Target, a DUF2591 domain-containing protein from Pseudomonas: MNDRELLELAAKAAGLELDWDVPDGASPWVITGAGDERGPGACWNPLDDDGDAFRLAVDLRIYTAPGPGSTCEAVTNFGWVCAVGAMNRAEAMRRAIVEAAVSVARLEQSKEKDQLIPGMDQPS

Starting minibinder, 93 residues: SKKKRKKLEKVAEELKEIGKDVSEENKDEVGDKIGDLINKYSGDKDLTITYLKAPDSQIEEFDKMYEDEEEESTENYIDLYFPYGFPNRIQLV

Predicted structure:
Amino acid sequence: MNDRELLELAAKAAGLELDWDVPDGASPWVITGAGDERGPGACWNPLDDDGDAFRLAVDLRIYTAPGPGSTCEAVTNFGWVCAVGAMNRAEAMRRAIVEAAVSVARLEQSKEKDQLIPGMDQPS
Amino acid sequence: SKKKRKKLEKVAEELKEIGKDVSEENKDEVGDKIGDLINKYSGDKDLTITYLKAPDSQIEEFDKMYEDEEEESTENYIDLYFPYGFPNRIQLV
């Protein structure tokens, strides 16, 4: 899974919609007023921006900690541990947070598939 | 680079060797070995290692969620998946 795919799933977990009409390698934009209008939104990339990563962790209730050795850990509120070992620890922590958010999105997708088959009375 | 790519492949093969014999009985020991390997390479400037681990109570849910995922090897990364939820996903970049 490449970084764009990670960011799409992390945004989905946070209830954000992204606009990728940007140059290759640039950060996407959050769509303001998603579904109604297209105005300027903030750049959003929790892999590159400490503030975006911190807000993502707060919004999703992701716990952060130093991991074993040189790793950084992010833990979902249902106990999944995402650990990243890298020389740049701030970058490692941001990636751990994004991976935890991706896990939230993947779990939600899995539950949606199970519920679609037996019936669809859940609010969306 | 070719040197970085060779390093990714070497680490991936070490992980596969550790994980090939994983079972419910030895999953904690296998996980400790994988953690030791990740720690060994975590200071390497050419390598970022990410792993994902589900708690024991959620291993079946994790395995079901990732049952269709296969090893993915591109120029820039290698993704590995192991059964028994431990570690369920490892990415090498």

In the starting model, the binder's first strand paired with the target strand at V81, A83 and G85. Its third helix and the preceding loop lay around target W80, R106 and L107, while later residues reached the target's N-terminus. All structures and binding outcomes here were computed, not measured. Mutations are always in the binder, and the baseline is the best design so far.

## Variant 1

With N to G at position 39 and M to H at 65, predicted binding was much weaker. No reliable pose emerged. Binder N39 had only grazed the target, whereas M65 had rested against target W80, R106, L107 and S110. Polar histidine may suit that patch poorly, though glycine could also have loosened the second helix.

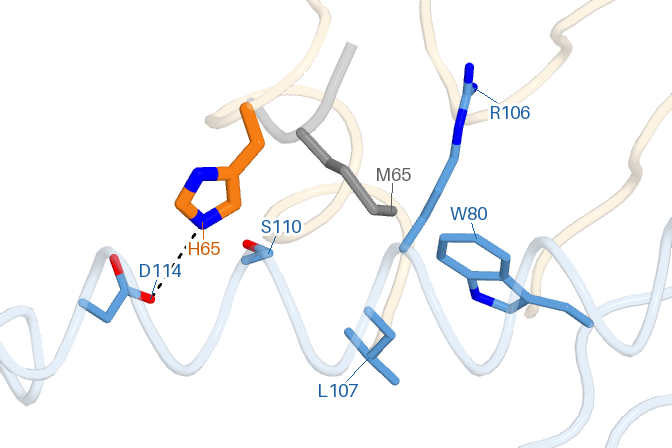
M to H at position 65 near target W80, R106 and L107, with the old side chain gray, the new orange and the target blue. The close-ups each come from a single predicted structure, whose polar contacts are dashed; only those that persist from model to model count as bonds in the text.

## Variant 2

Changing T to I at position 48 and M to L at 65 was predicted to improve binding. On the first strand, I48 kept threonine's contact with target A86 and added R95, plausibly through its larger nonpolar surface. L65 retained only target W80 and R106. Either mutation could have been responsible, and both entered the baseline.

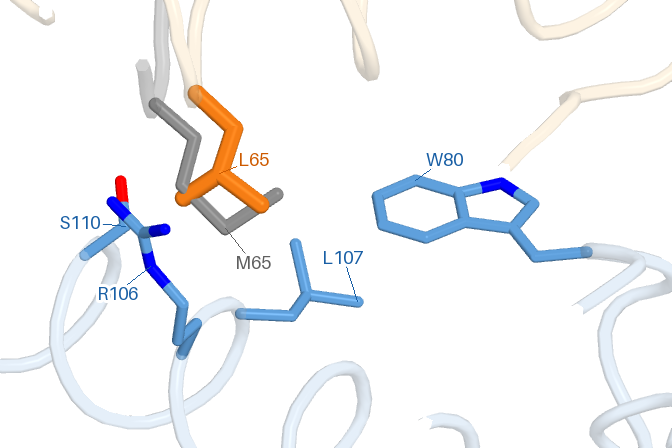
M to L at position 65, beside target W80, R106 and L107.

## Variant 3

L to F at positions 47 and 52, plus K to F at 53, came out behind in the prediction. Position 47 stayed peripheral. Binder F52 reached beyond target C82 to W80 and E99, and F53 packed against V81, but binder P55 lost target W80. The rings may have crowded the neighbouring loop.

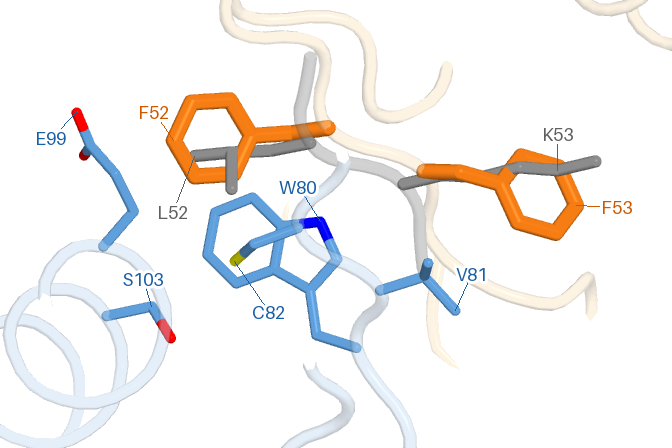
L to F at position 52 and K to F at 53, with target W80, V81 and C82.

## Variant 4

For S to A at position 42, Y to H at 51 and L to Y at 52, predicted affinity fell. Positions 42 and 51 kept their contacts. Binder Y52 added a hydrogen bond to target E99, while I48 lost target R95. Again, a ring at 52 made extra contacts without a net benefit.

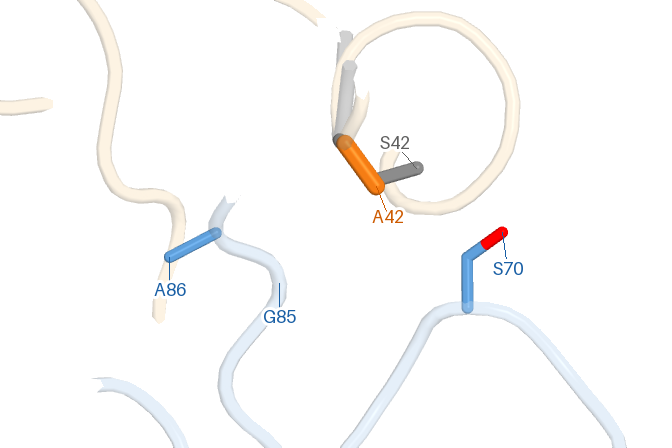
S to A at position 42, next to target S70, G85 and A86.

## Variant 5

N to R at position 39, Q to Y at 58 and L to W at 65 were together predicted to impair binding severely. The model could not place the binder confidently. Its Q58 had hydrogen-bonded to target W80 and the F78 backbone, an arrangement tyrosine probably could not copy. Tryptophan may also have overfilled leucine's space beside target W80.

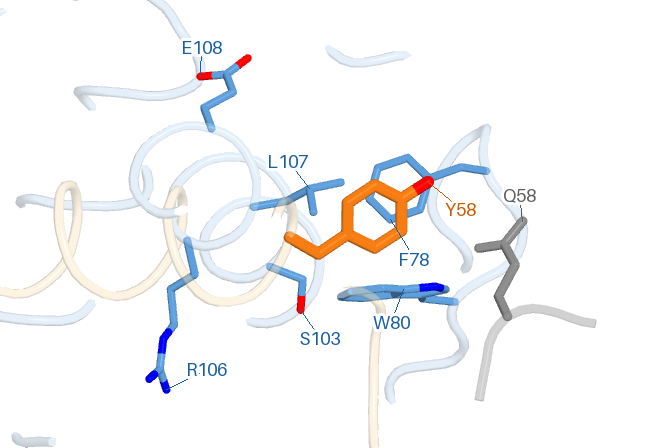
Q to Y at position 58 near target F78 and W80, with the variant laid onto the earlier pose.

## Variant 6

Carrying K to R at position 27 and L to I at 52, this variant was predicted to bind more tightly. Position 27 had no lasting target contact either way. I52 met target C82 as leucine had, and binder Y51 regained packing against target A83. Beta-branched isoleucine favors strands and may have steadied the pairing, though it was not tested alone. Both mutations were kept.

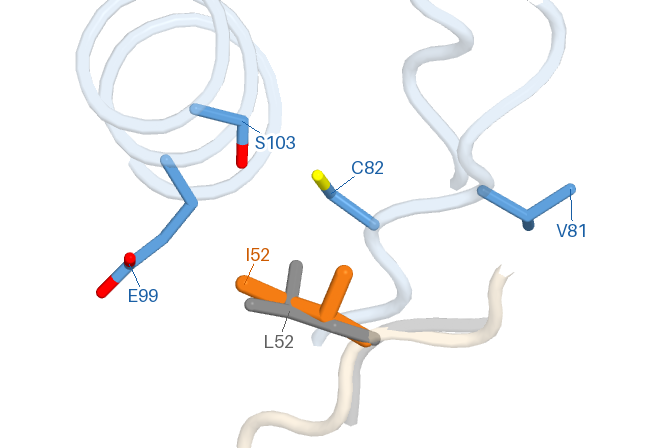
L to I at position 52, alongside target V81, C82 and E99.

## Variant 7

After I to F at position 38, T to L at 50 and Q to I at 91, predicted affinity dropped sharply. Binder position 38, in the second helix, lost target T71; position 50 lost V84; and position 91 lost its hydrogen bond to R95, which isoleucine's side chain cannot form. Any of these losses could have mattered.

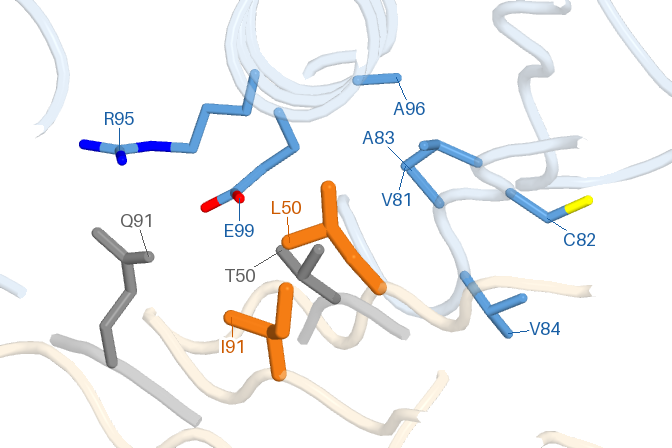
T to L at position 50 and Q to I at 91, with target V84, R95 and E99.

## Variant 8

Y to F at position 51, L to I at 65 and S to I at 73 came out ahead in the prediction. F51 preserved tyrosine's contacts with target A83, and position 73 stayed off the interface. I65 added target S110 to W80, R106 and L107, while binder Y66 gained W80. A snugger fit of the third helix is one possible reason. All three joined the baseline.

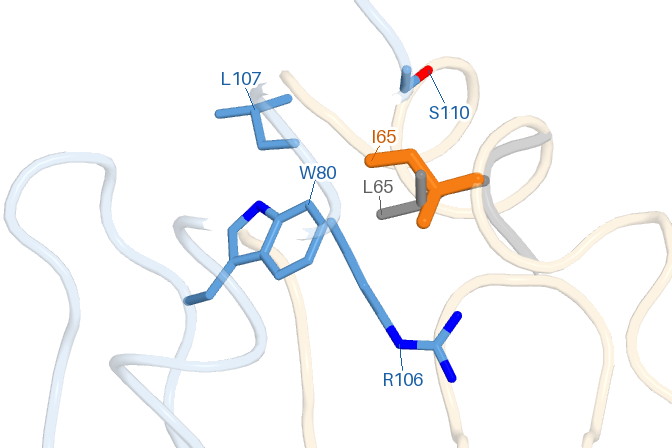
L to I at position 65, against target W80, R106, L107 and S110.

## Variant 9

Reverting I to L at position 52 and I to M at 65 made predicted binding far weaker. Both positions kept their partners, and only a hydrogen bond from binder Y77 to the target N2 backbone disappeared. The contacts hardly explain such a drop, but it suggests that isoleucine's shape mattered at one or both sites.

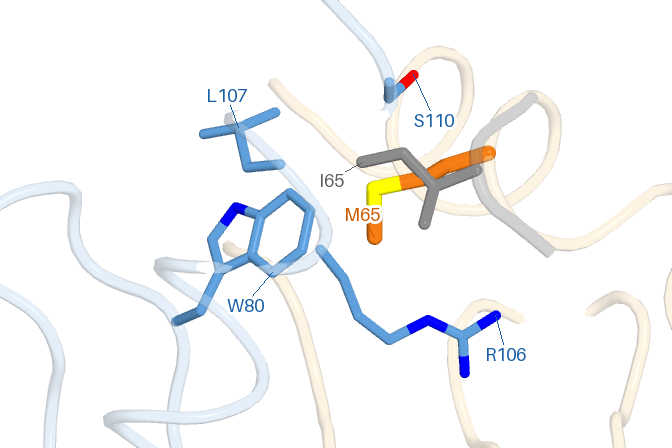
I to M at position 65, among target W80, R106, L107 and S110.

## Variant 10

The combination of S to Q at position 42, K to A at 53 and A to F at 54 finished far behind in the prediction. Binder S42 had nestled against target S70 and G85, with a backbone hydrogen bond to M87. Glutamine engaged target G69 and S70 instead, perhaps too long for serine's spot. A53 kept the strand pairing and F54 still met target W80, but binder P55 lost that ring.

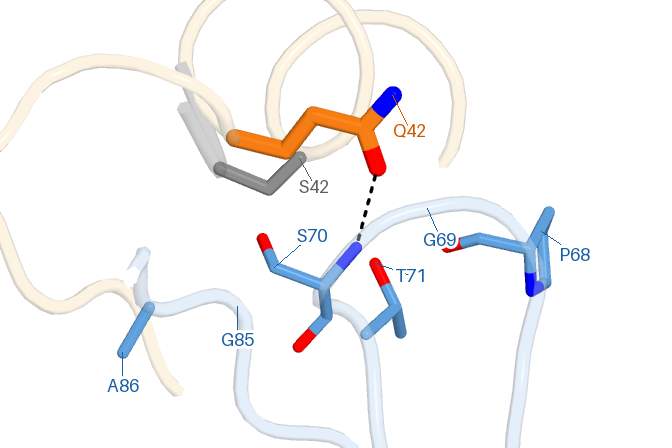
S to Q at position 42, near target G69, S70 and G85.

## Variant 11

With K to V at position 53, P to W at 55 and E to W at 72, the binder was predicted to bind much more weakly. It adopted a different pose, with V53 and W55 against target Y63. The original arrangement may have depended on compact P55 lying against target G79 and W80, or on E72's hydrogen bond to the target M1 backbone.

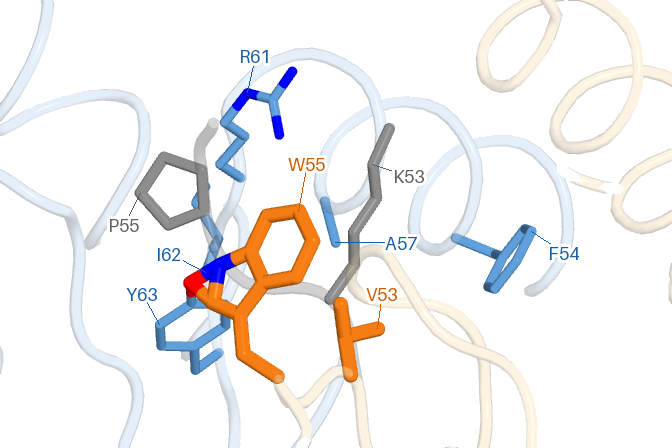
P to W at position 55 and K to V at 53 near target F54 and Y63, with the old binder laid onto the new pose.

## Variant 12

I to K at position 38 and E to L at 69 were predicted to impair binding. Binder K38 extended past target T71 to A83, V84 and G85, bringing charge to a largely nonpolar stretch. L69 could not replace glutamate's salt bridge with target R106, and binder E72 sat near the similarly charged target E5.

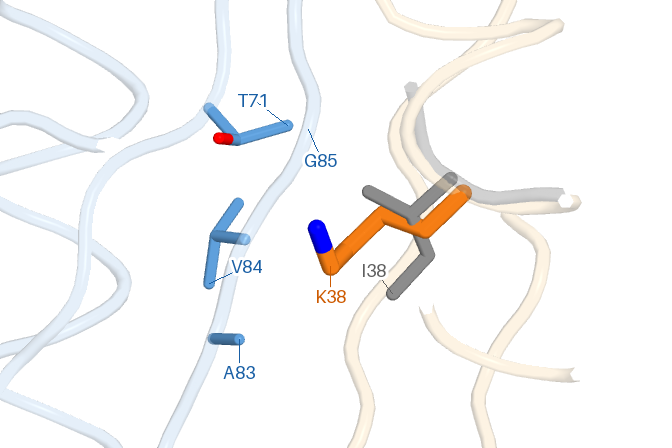
I to K at position 38, with target T71, A83, V84 and G85.

## Variant 13

When Y to D at position 66 accompanied E to Q at 69, predicted affinity fell steeply. Binder Y66 had covered target W80 and R106, whereas aspartate held no stable contact. Neutral Q69 gave up the salt bridge. Moving the negative charge to 66 apparently could not substitute for the ring and bridge together.

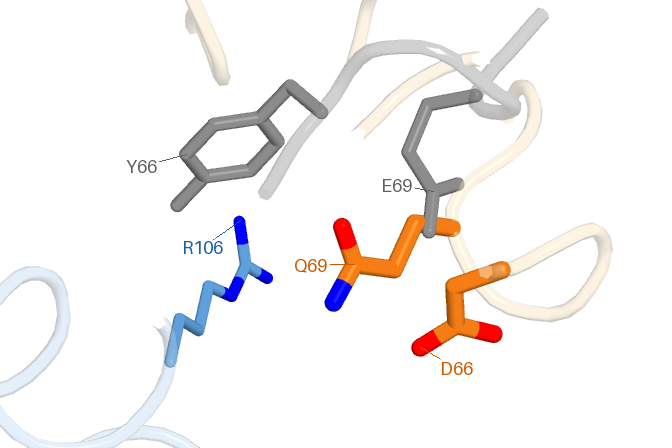
Y to D at position 66 and E to Q at 69 near target R106, with the old binder laid onto the new pose.

## Variant 14

Predicted binding was much weaker with F to M at position 51 and K to N at 53. Backbone bonds to target A83 and V81 survived, but M51 lost the ring's packing on A83, and the binder's second helix shifted its contacts. Asparagine's low strand propensity may have contributed.

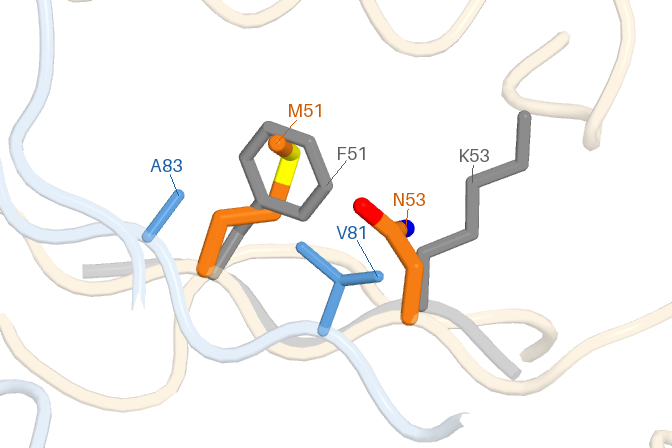
F to M at position 51 and K to N at 53, opposite target V81 and A83.

## Variant 15

I to V at position 34, I to Y at 65 and E to F at 69 came out far behind in the prediction. Position 34 remained off the interface. Positions 65 and 69 lost all consistent contact, including the salt bridge to target R106, and binder E61 left target L107. The rings may have pushed the third helix away.

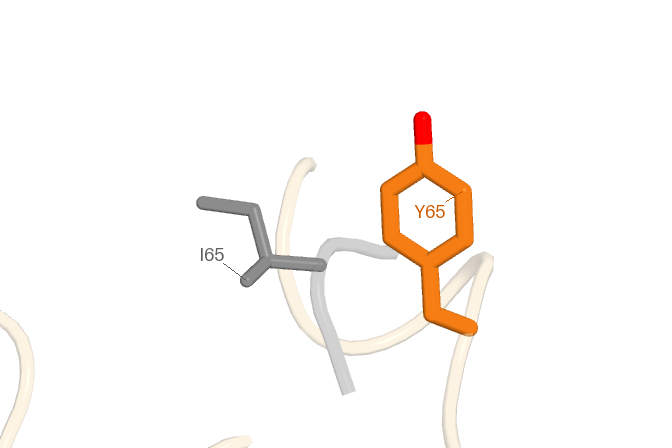
I to Y at position 65, with the old binder laid onto the new pose and no target residue close enough to draw.

## Variant 16

D to K at position 56 and Y to F at 66 left predicted binding about the same. Position 56 had no persistent target contact, and F66 covered target W80 and R106 as tyrosine had, suggesting the hydroxyl was dispensable. The baseline was unchanged.

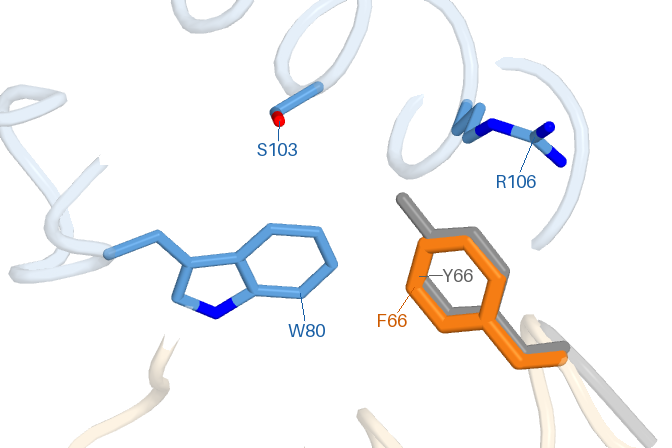
Y to F at position 66, beside target W80 and R106.

## Variant 17

Introducing I to E at position 48 and I to K at 52 greatly lowered predicted affinity. No dependable pose was found. The isoleucines had packed against target A86, E91 and C82. Glutamate may have been repelled by target E91, and lysine may have been costly to bury at C82.

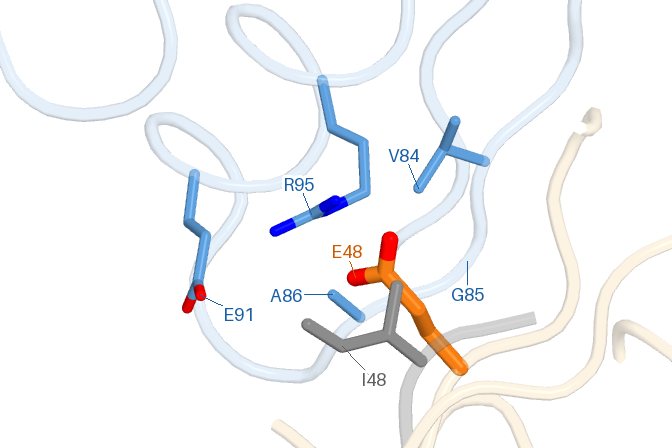
I to E at position 48 near target A86 and E91, with the variant laid onto the earlier pose.

## What the target wants

The best design was variant 8, with a confident modelled interface and far stronger predicted binding than the start. It carried R27, I48, F51, I52, I65 and I73.

Final sequence: SKKKRKKLEKVAEELKEIGKDVSEENRDEVGDKIGDLINKYSGDKDLIITFIKAPDSQIEEFDKIYEDEEEEITENYIDLYFPYGFPNRIQLV

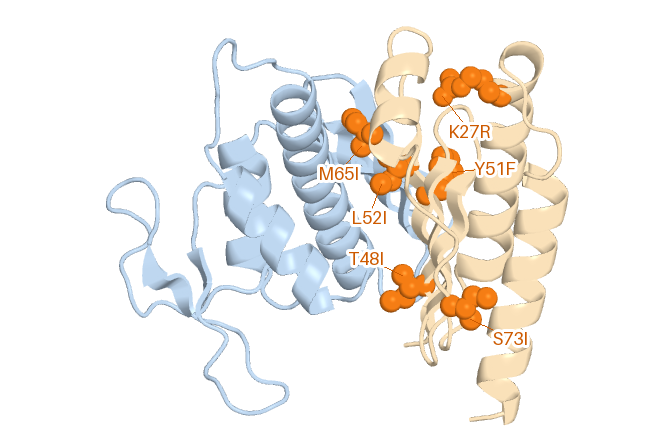
The final complex, target pale blue and binder pale orange, with side chains that differ from the start as orange spheres.

Every variant changed several positions, so single-residue preferences remain inferences. The predictions favor a binder strand pairing through positions 49, 51 and 53 with target G85, A83 and V81, with isoleucine at 48 and 52, threonine at 50 and phenylalanine at 51. Nearby, they favor a small residue at 42.

Around target W80 and R106, they favor compact A54 and P55, hydrogen-bonding Q58, aromatic rings at 62 and 66, isoleucine at 65 and glutamate at 69. Binder E72, Y77, D79 and R89 held the target's N-terminus in the final model.

The predictions argue against rings at 52 or 65, charges at 38, 48 or 52, bulk at 54 or 55, and giving up the salt bridge to target R106.